User: How does this starting minibinder sit on its target, an SRPBCC domain-containing protein from a Cryomorphaceae bacterium?

Target: MIQTRVSHITKELIHKCIDLNAPRKRVWEVLTEEPCVRAWYSRFNPGSFAETDWQLGSKVRIDDGHGFGLVARVVENNPNYALKIEYLGFLENGQEDLESEDAHNVKGFTEAYKLYEEGGITTLSIEQETSEEYLGLFMGMWDQALLKIKELAENKPSTF

Starting binder: MTIKELIDMLAEAYQNGDYEELLKLLKEIKREFKRALKRLEREIEEDPGNEEVIEEYEEVYEEYKRFKRFRKIARLLFGPAFEELEKELEQ

Folding the sequences together gives this model.
């Protein structure tokens, strides 16, 4: 018996940048504070929200409003500059699943945000680790999420 | 059909807002997996020492797990509405 598929799965990195005509502090608020987080999460899954205090070492529970989603841990928080989370597993029926095979397929993958401001313009850089199979799908969805983050940060809140 | 092709269909369905063809296909793929696994289980029962059939069963089962993972990712990205539509297409 040969298990070749498991030994050949590699992490791929999505990297995207967007310039926002807004101060870094405002962009940070959009990334971390409600109702803004809920608004841009809706470009992935309507009704999704993050249950967390964003402190280094804290869990992040991303819940679709029905007890399903992702569980992660904050591994970097430099306020107004950098935020990074590491996936741990899934939320299912309001319960954390950190040990199943499904949980192991996402465990250790990261999602990172970095902010740089110059001349009143903030550059937001995102990096997300994923498998090769899902790379194109997540790249397209990040395009939509980043546009929403830009809208919120630049104070054009037609959706609030 | 491969997982890559399913992912491409999901991306296209997201863009068009129409999941009907994808959901019908997922139902058929599930049926195909269930038939294949059941057939191989019978073959193993009839000849438990047949290592070729046992290997085929394990390969099909691993692909079935990848398929189930795809459905979970689809729900993660598109939410309970996707799950409800899947239930409606299962009889």
């Amino acid at each position: 018996m040969i298990q070749t598929r498991v030994s050949h799965i590699t992490k791929e990195l999505i990297h995207k940048c967007i310039d926002l005509n807004a101060p870094r502090k405002r962009v940070w608020e959009v990334l971390t504070e409600e109702p803004c987080v809920r608004a841009w999460y809706s470009r992935f899954n309507p009704g999704s929200f993050a249950e967390t205090d964003w402190q280094l070492g804290s869990k992040v529970r991303i819940d679709d409003g029905h007890g399903f989603g992702l569980v992660a841990r904050v591994v970097e928080n430099n306020p107004n500059y950098a935020l990074k989370i590491e996936y741990l597993g899934f939320l299912e029926n309001g319960q954390e699943d950190l040990e199943s095979e499904d949980a192991h397929n996402v465990k250790g993958f990261t999602e990172a945000y970095k902010l740089y401001e110059e001349g009143g313009i903030t550059t937001l850089s995102i990096e997300q680790e994923t498998s090769e199979e899902y790379l194109g799908l997540f790249m397209g969805m990040w395009d939509q999420a980043l546009l929403k983050i830009k809208e919120l940060a630049e104070n054009k809140p037609s959706t609030f | 059909m491969t997982i890559k092709e399913l992912i491409d269909m999901l991306a296209e369905a997201y863009q068009n807002g129409d999941y009907e063809e994808l959901l019908k296909l997922l139902k058929e793929i599930k049926r195909e997996f269930k038939r294949a696994l059941k057939r191989l289980e019978r073959e193993i029962e009839e000849d438990p020492g047949n290592e070729e059939v046992i290997e085929e069963y394990e390969e099909v089962y691993e692909e079935y797990k990848r398929f189930k993972r795809f459905r979970k990712i689809a729900r993660l990205l598109f939410g309970p509405a996707f799950e409800e539509l899947e239930k409606e297409l299962e009889q």

Advisor: Mainly through helices 1 and 3. Binder Ile7, Phe70, Ile73 and Leu77 cover a largely hydrophobic patch around target Tyr134 and Leu137, while binder Lys72, Arg75 and Leu76 lie against target Phe68. Binder Lys65, Arg66, Lys72 and Arg75 form salt bridges with acidic target residues. All structures and binding effects here come from computer models, not measurements.

User: What happens if the binder has Ile7 to Val, Arg66 to Ser and Phe70 to Val?

Advisor: This mutant is predicted to bind much more weakly, and its position on the target is uncertain. Ile7 and Phe70 both rest on target Tyr134 in the starting design, and Arg66 pairs with target Glu133. Serine cannot keep that salt bridge and the valines are smaller, but their effects cannot be separated here.

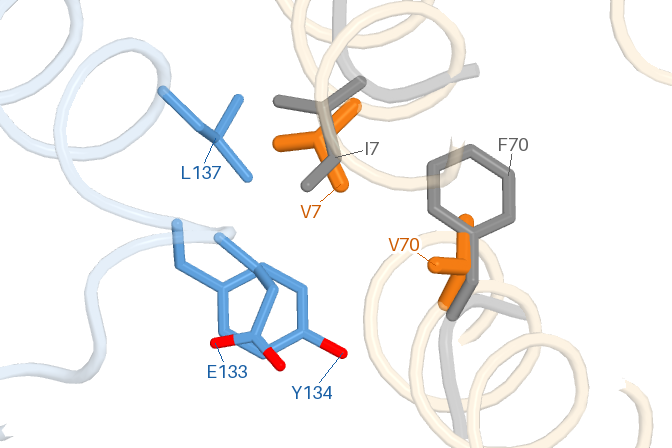
Ile7 to Val and Phe70 to Val near target Glu133, Tyr134 and Leu137, with old side chains gray, new ones orange and target residues blue. Only one of the repeated predictions is pictured each time, with dashes for its possible hydrogen bonds; only those that persist from model to model count as bonds in the text.

User: And Ile7 to Lys, Glu58 to Met and Phe78 to Val?

Advisor: The predicted effect is strongly negative, with no reliable placement. Lysine may bring an unwelcome charge to target Tyr134 and Leu137. Phe78 only grazes the target and Glu58 has no lasting contact, though either mutation could contribute.

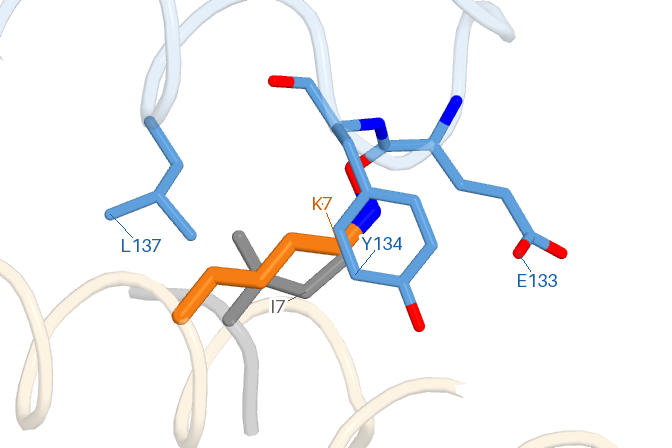
Ile7 to Lys beside target Glu133, Tyr134 and Leu137.

User: What about Ile7 to Arg with Leu77 to Met?

Advisor: The pair is predicted to bind more weakly, and the binding geometry is unresolved. Arginine again puts charge at the hydrophobic patch, while flexible methionine replaces a leucine nestled against target Leu137, Phe138 and Met141. Either could be responsible.

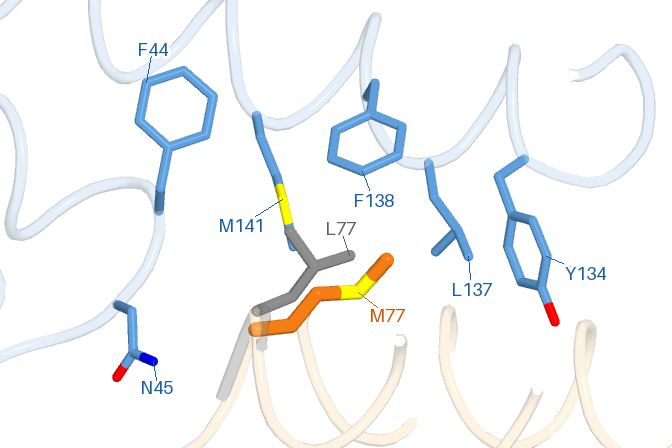
Leu77 to Met among target residues including Leu137, Phe138 and Met141.

User: How about Ile54 to Leu and Phe70 to Tyr?

Advisor: This mutant is predicted to bind far more weakly, without a dependable pose. Ile54 makes no regular target contact, so suspicion falls on Tyr70, whose added hydroxyl may fit poorly beside target Tyr134.

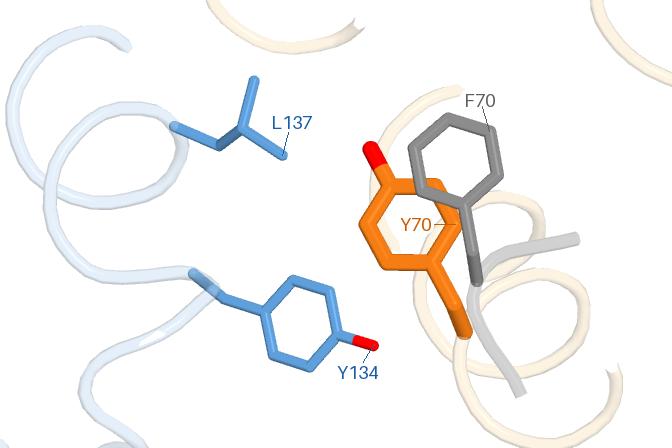
Phe70 to Tyr next to target Tyr134 and Leu137.

User: What do Lys68 to Arg and Arg69 to Asn do?

Advisor: Together they are predicted to bind much more tightly, and this mutant becomes the current lead. Lys68 has no stable partner, whereas Arg68 forms salt bridges with target Glu101 and Asp102, plausibly because its broad guanidinium group can span both acids. Asn69 keeps the contact with target Asn105. Binder Tyr61 gains a hydrogen bond to target Glu101, while binder Lys65 loses its salt bridge there. Neither mutation can take sole credit.

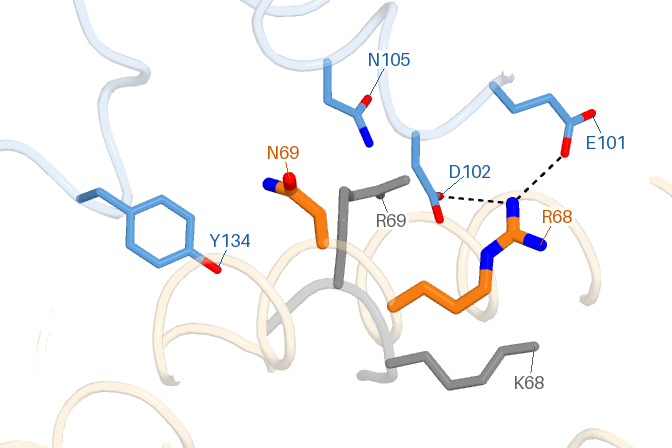
Lys68 to Arg and Arg69 to Asn with target Glu101, Asp102, Asn105 and Tyr134.

User: On that lead, what about Ile7 to Val, Glu58 to Gln and Phe70 to Val?

Advisor: The predicted effect is positive, so all three are carried forward. Val7 keeps isoleucine's contacts with target Glu133 and Tyr134 and also reaches Leu137. Position 70 trades ring packing on target Tyr134 for a backbone hydrogen bond, and Gln58 stays clear of the target. Binder Lys4 and Ala11 gain contacts, suggesting that helix 1 settles closer.

Both valines also appear in the first mutant, which casts suspicion on its Arg66 to Ser, although the backgrounds differ.

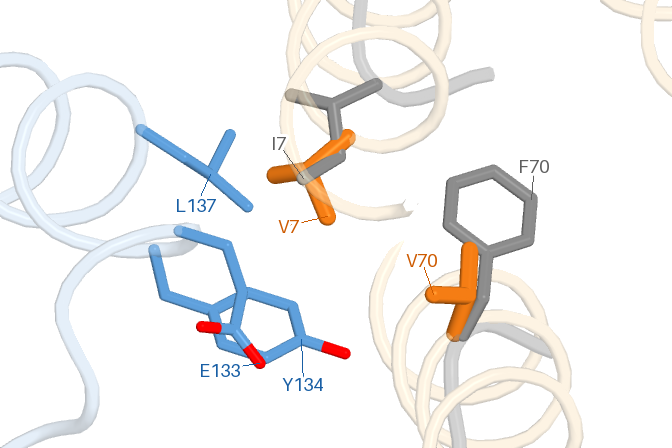
Ile7 to Val and Phe70 to Val against target Glu133, Tyr134 and Leu137.

User: What about Ile3 to Leu, Phe33 to Leu and Leu76 to Phe?

Advisor: The result is predicted to bind much more weakly, and no trustworthy arrangement emerges. Leu76 fits against target Phe68, Gly69 and Leu70, where a ring may be too bulky. But Ile3 also touches target Glu133, and replacing Phe33, away from the interface, could disturb the binder's fold.

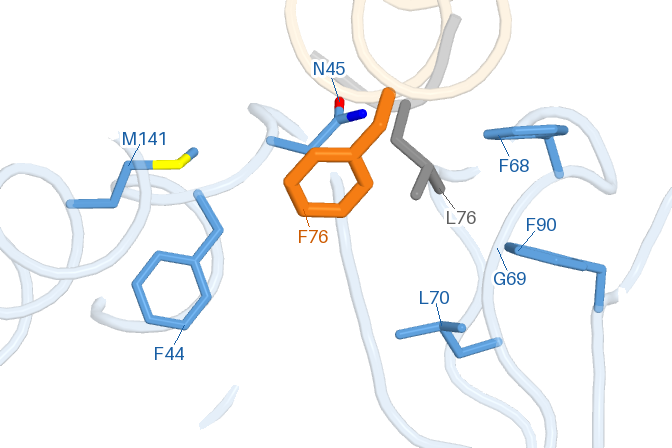
Leu76 to Phe amid target residues including Phe68, Gly69 and Leu70.

User: And Lys65 to Arg, Arg71 to Ile, Ile73 to Thr and Leu77 to Ile?

Advisor: This combination is predicted to bind more tightly and becomes the current lead. Arg65 still lies against target Glu101, Thr73 against Tyr134, and Ile77 against Leu137 and Met141; position 71 remains out of contact. Binder Leu10 now meets target Leu137, and binder Arg75 switches its salt bridge from target Asp64 to Glu92. A subtle repacking may help, but the contacts single out no mutation.

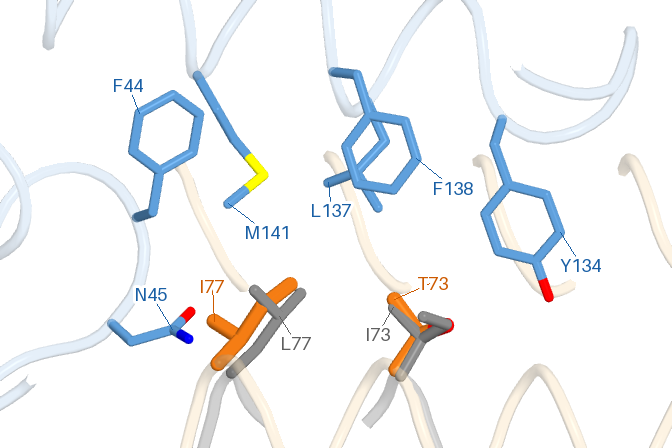
Leu77 to Ile and Ile73 to Thr near target Tyr134, Leu137 and Met141.

User: What comes of Glu59 to Asp with Pro80 to Leu?

Advisor: Predicted binding is essentially unchanged, so the current lead stays. Neither residue at 59 engages the target, and Leu80 loses only proline's faint contact with target His66.

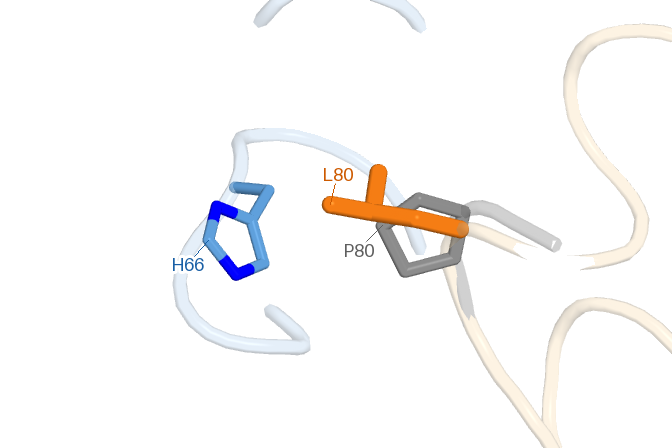
Pro80 to Leu near target His66.

User: How about Glu20 to Val, Tyr61 to His and Lys72 to Met?

Advisor: The predicted effect is neutral, and none is kept. Position 20 stays off the interface, and His61 preserves the hydrogen bond to target Glu101. Met72 gives up lysine's salt bridge with target Glu92 but still lies against Phe68, Phe90 and Asp102, suggesting that the long nonpolar stem does much of the work.

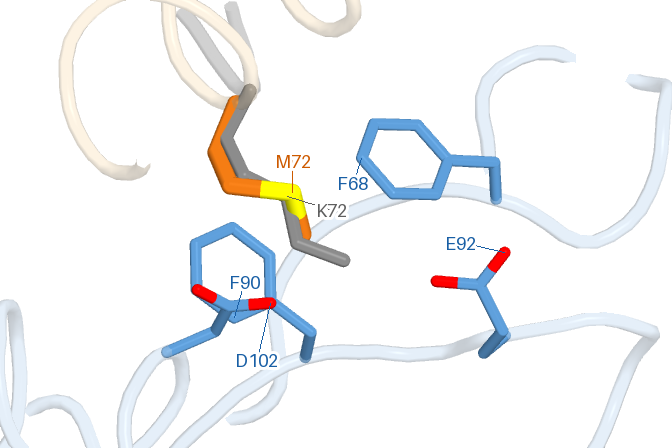
Lys72 to Met with target Phe68, Phe90, Glu92 and Asp102.

User: What about Leu10 to Gly, Arg65 to Asp, Asn69 to Asp and Leu76 to Tyr?

Advisor: This mutant is predicted to bind far more weakly, and where it sits is unclear. Glycine removes the side chain touching target Leu137 and can loosen a helix. The aspartates bring negative charge near target Glu101, and one replaces Asn69, which hydrogen-bonds to target Tyr134 in the current lead. Tyrosine may crowd the site Leu76 fills. Any of these could matter.

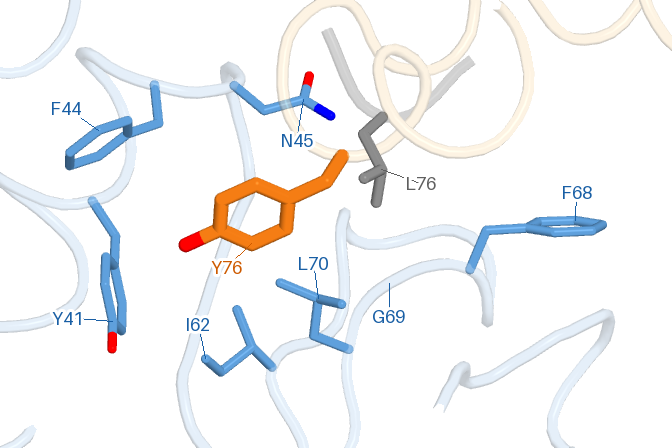
Leu76 to Tyr among target residues including Asn45, Phe68, Gly69 and Leu70.

User: And Tyr61 to His with Pro80 to Leu?

Advisor: The prediction barely moves, leaving the lead in place. His61 leaves target Glu101 for Thr4, and Leu80 rests on target His66. Binder Arg65 gains a hydrogen bond to target Asn105, perhaps offsetting the one Tyr61 supplies.

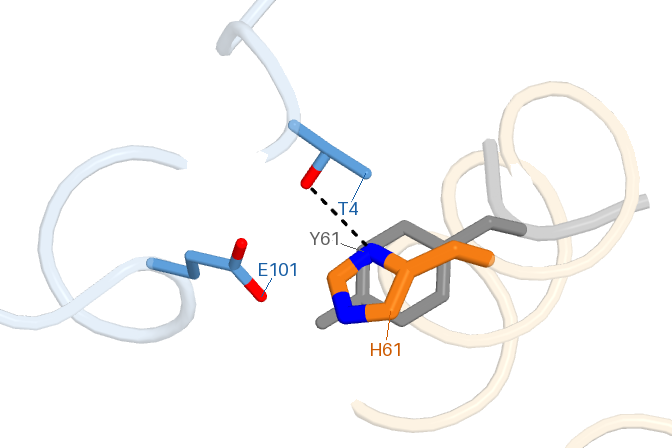
Tyr61 to His with target Thr4 and Glu101.

User: What happens with Ile3 to Arg, Glu62 to His, Arg68 to Lys and Arg75 to Phe?

Advisor: The predicted effect is strongly negative, and the complex is poorly defined. Lys68 undoes the arginine that bridges target Glu101 and Asp102, and Phe75 cannot pair with target Glu92. Those losses are plausible causes, though Ile3 also contacts target Glu133, and Glu62 brushes target Ser7.

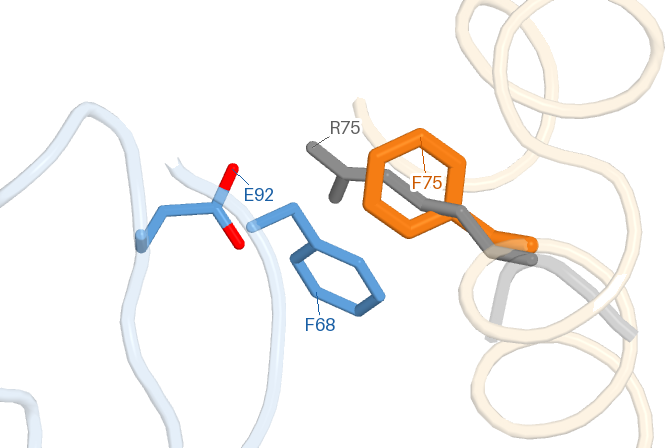
Arg75 to Phe near target Phe68 and Glu92, with the mutant laid onto the current lead's pose.

User: What about just Tyr61 to His and Lys72 to Met?

Advisor: It is predicted to bind about as tightly as the current lead, which stands. His61 hydrogen-bonds to target Glu101, and Met72 keeps lysine's packing. Salt bridges from binder positions 72 and 68 to target Glu92 and Glu101, respectively, disappear, but binder Leu76 gains contact with target Phe90, possibly compensating.

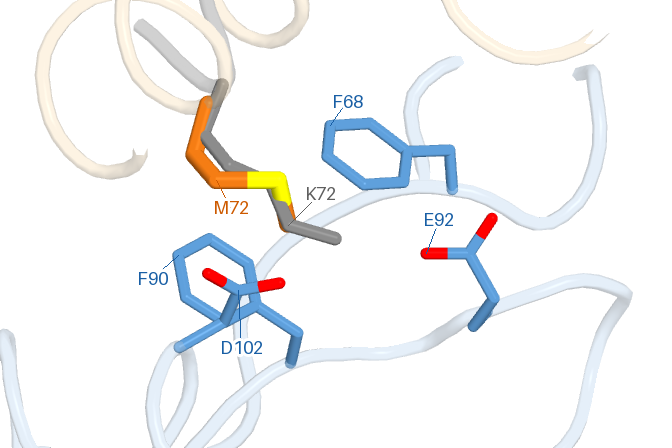
Lys72 to Met beside target Phe68, Phe90, Glu92 and Asp102.

User: And Glu59 to Asp with Lys72 to Met?

Advisor: There is no appreciable predicted change, so neither is adopted. Asp59 now forms a salt bridge with target Arg5, while Met72 again keeps the packing and drops the bridge to target Glu92. An extra ion pair need not bring a net gain.

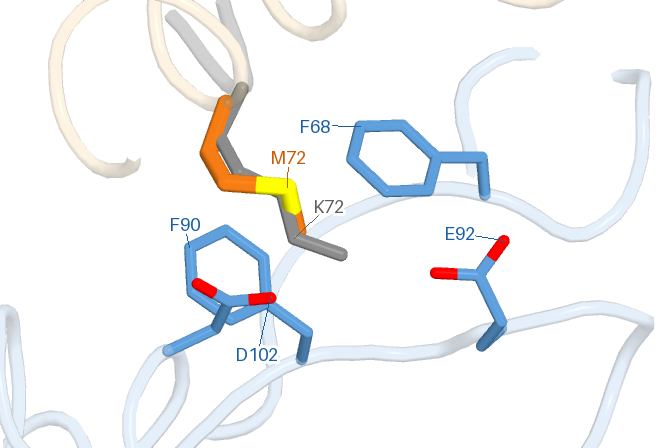
Lys72 to Met alongside target Phe68, Phe90, Glu92 and Asp102.

User: What about Glu21 to Asp and Tyr61 to His?

Advisor: Predicted binding stays about level, and the lead is retained. Position 21 has no target partner either way, and His61 only skims target Glu101, while binder Arg65 again bonds to target Asn105. Tyr61's hydrogen bond seems dispensable.

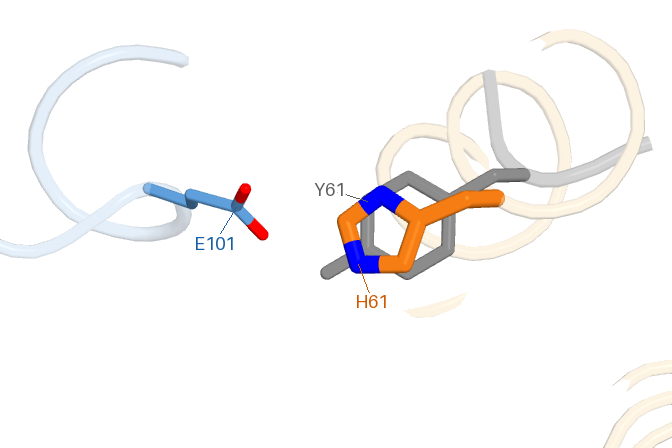
Tyr61 to His near target Glu101.

User: Which design is best overall, and what does this target want?

Advisor: The current lead, predicted to bind much more tightly than the start, in a confidently modelled pose. It carries Val7, Gln58, Arg65, Arg68, Asn69, Val70, Ile71, Thr73 and Ile77.

Final binder: MTIKELVDMLAEAYQNGDYEELLKLLKEIKREFKRALKRLEREIEEDPGNEEVIEEYQEVYEEYRRFRNVIKTARLIFGPAFEELEKELEQ

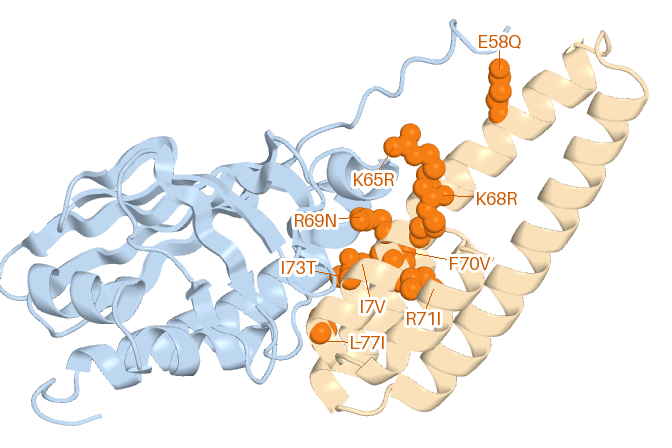
The whole final complex, with the target pale blue, the binder pale orange and side chains that differ from the start as orange spheres.

Advisor: The predictions favor compact, uncharged side chains over target Tyr134, Leu137 and Met141: binder Val7, Leu10, Val70, Thr73 and Ile77. Around target Phe68, they favor leucine at binder position 76 and a long chain, lysine or methionine, at 72.

They also favor arginines facing the target's acids: binder Arg68 at Glu101 and Asp102, Arg66 at Glu133, and Arg75 at Glu92. Binder Asn69 offers a neutral hydrogen-bonding partner for target Tyr134, while positions 59, 61 and 80 tolerate the substitutions tried.

Since every mutant combines mutations, the cautions are inferences: avoid charge at binder position 7, tyrosine at 70, aromatic rings at 76, acids at 65 and 69, and giving up the arginines at 66, 68 and 75.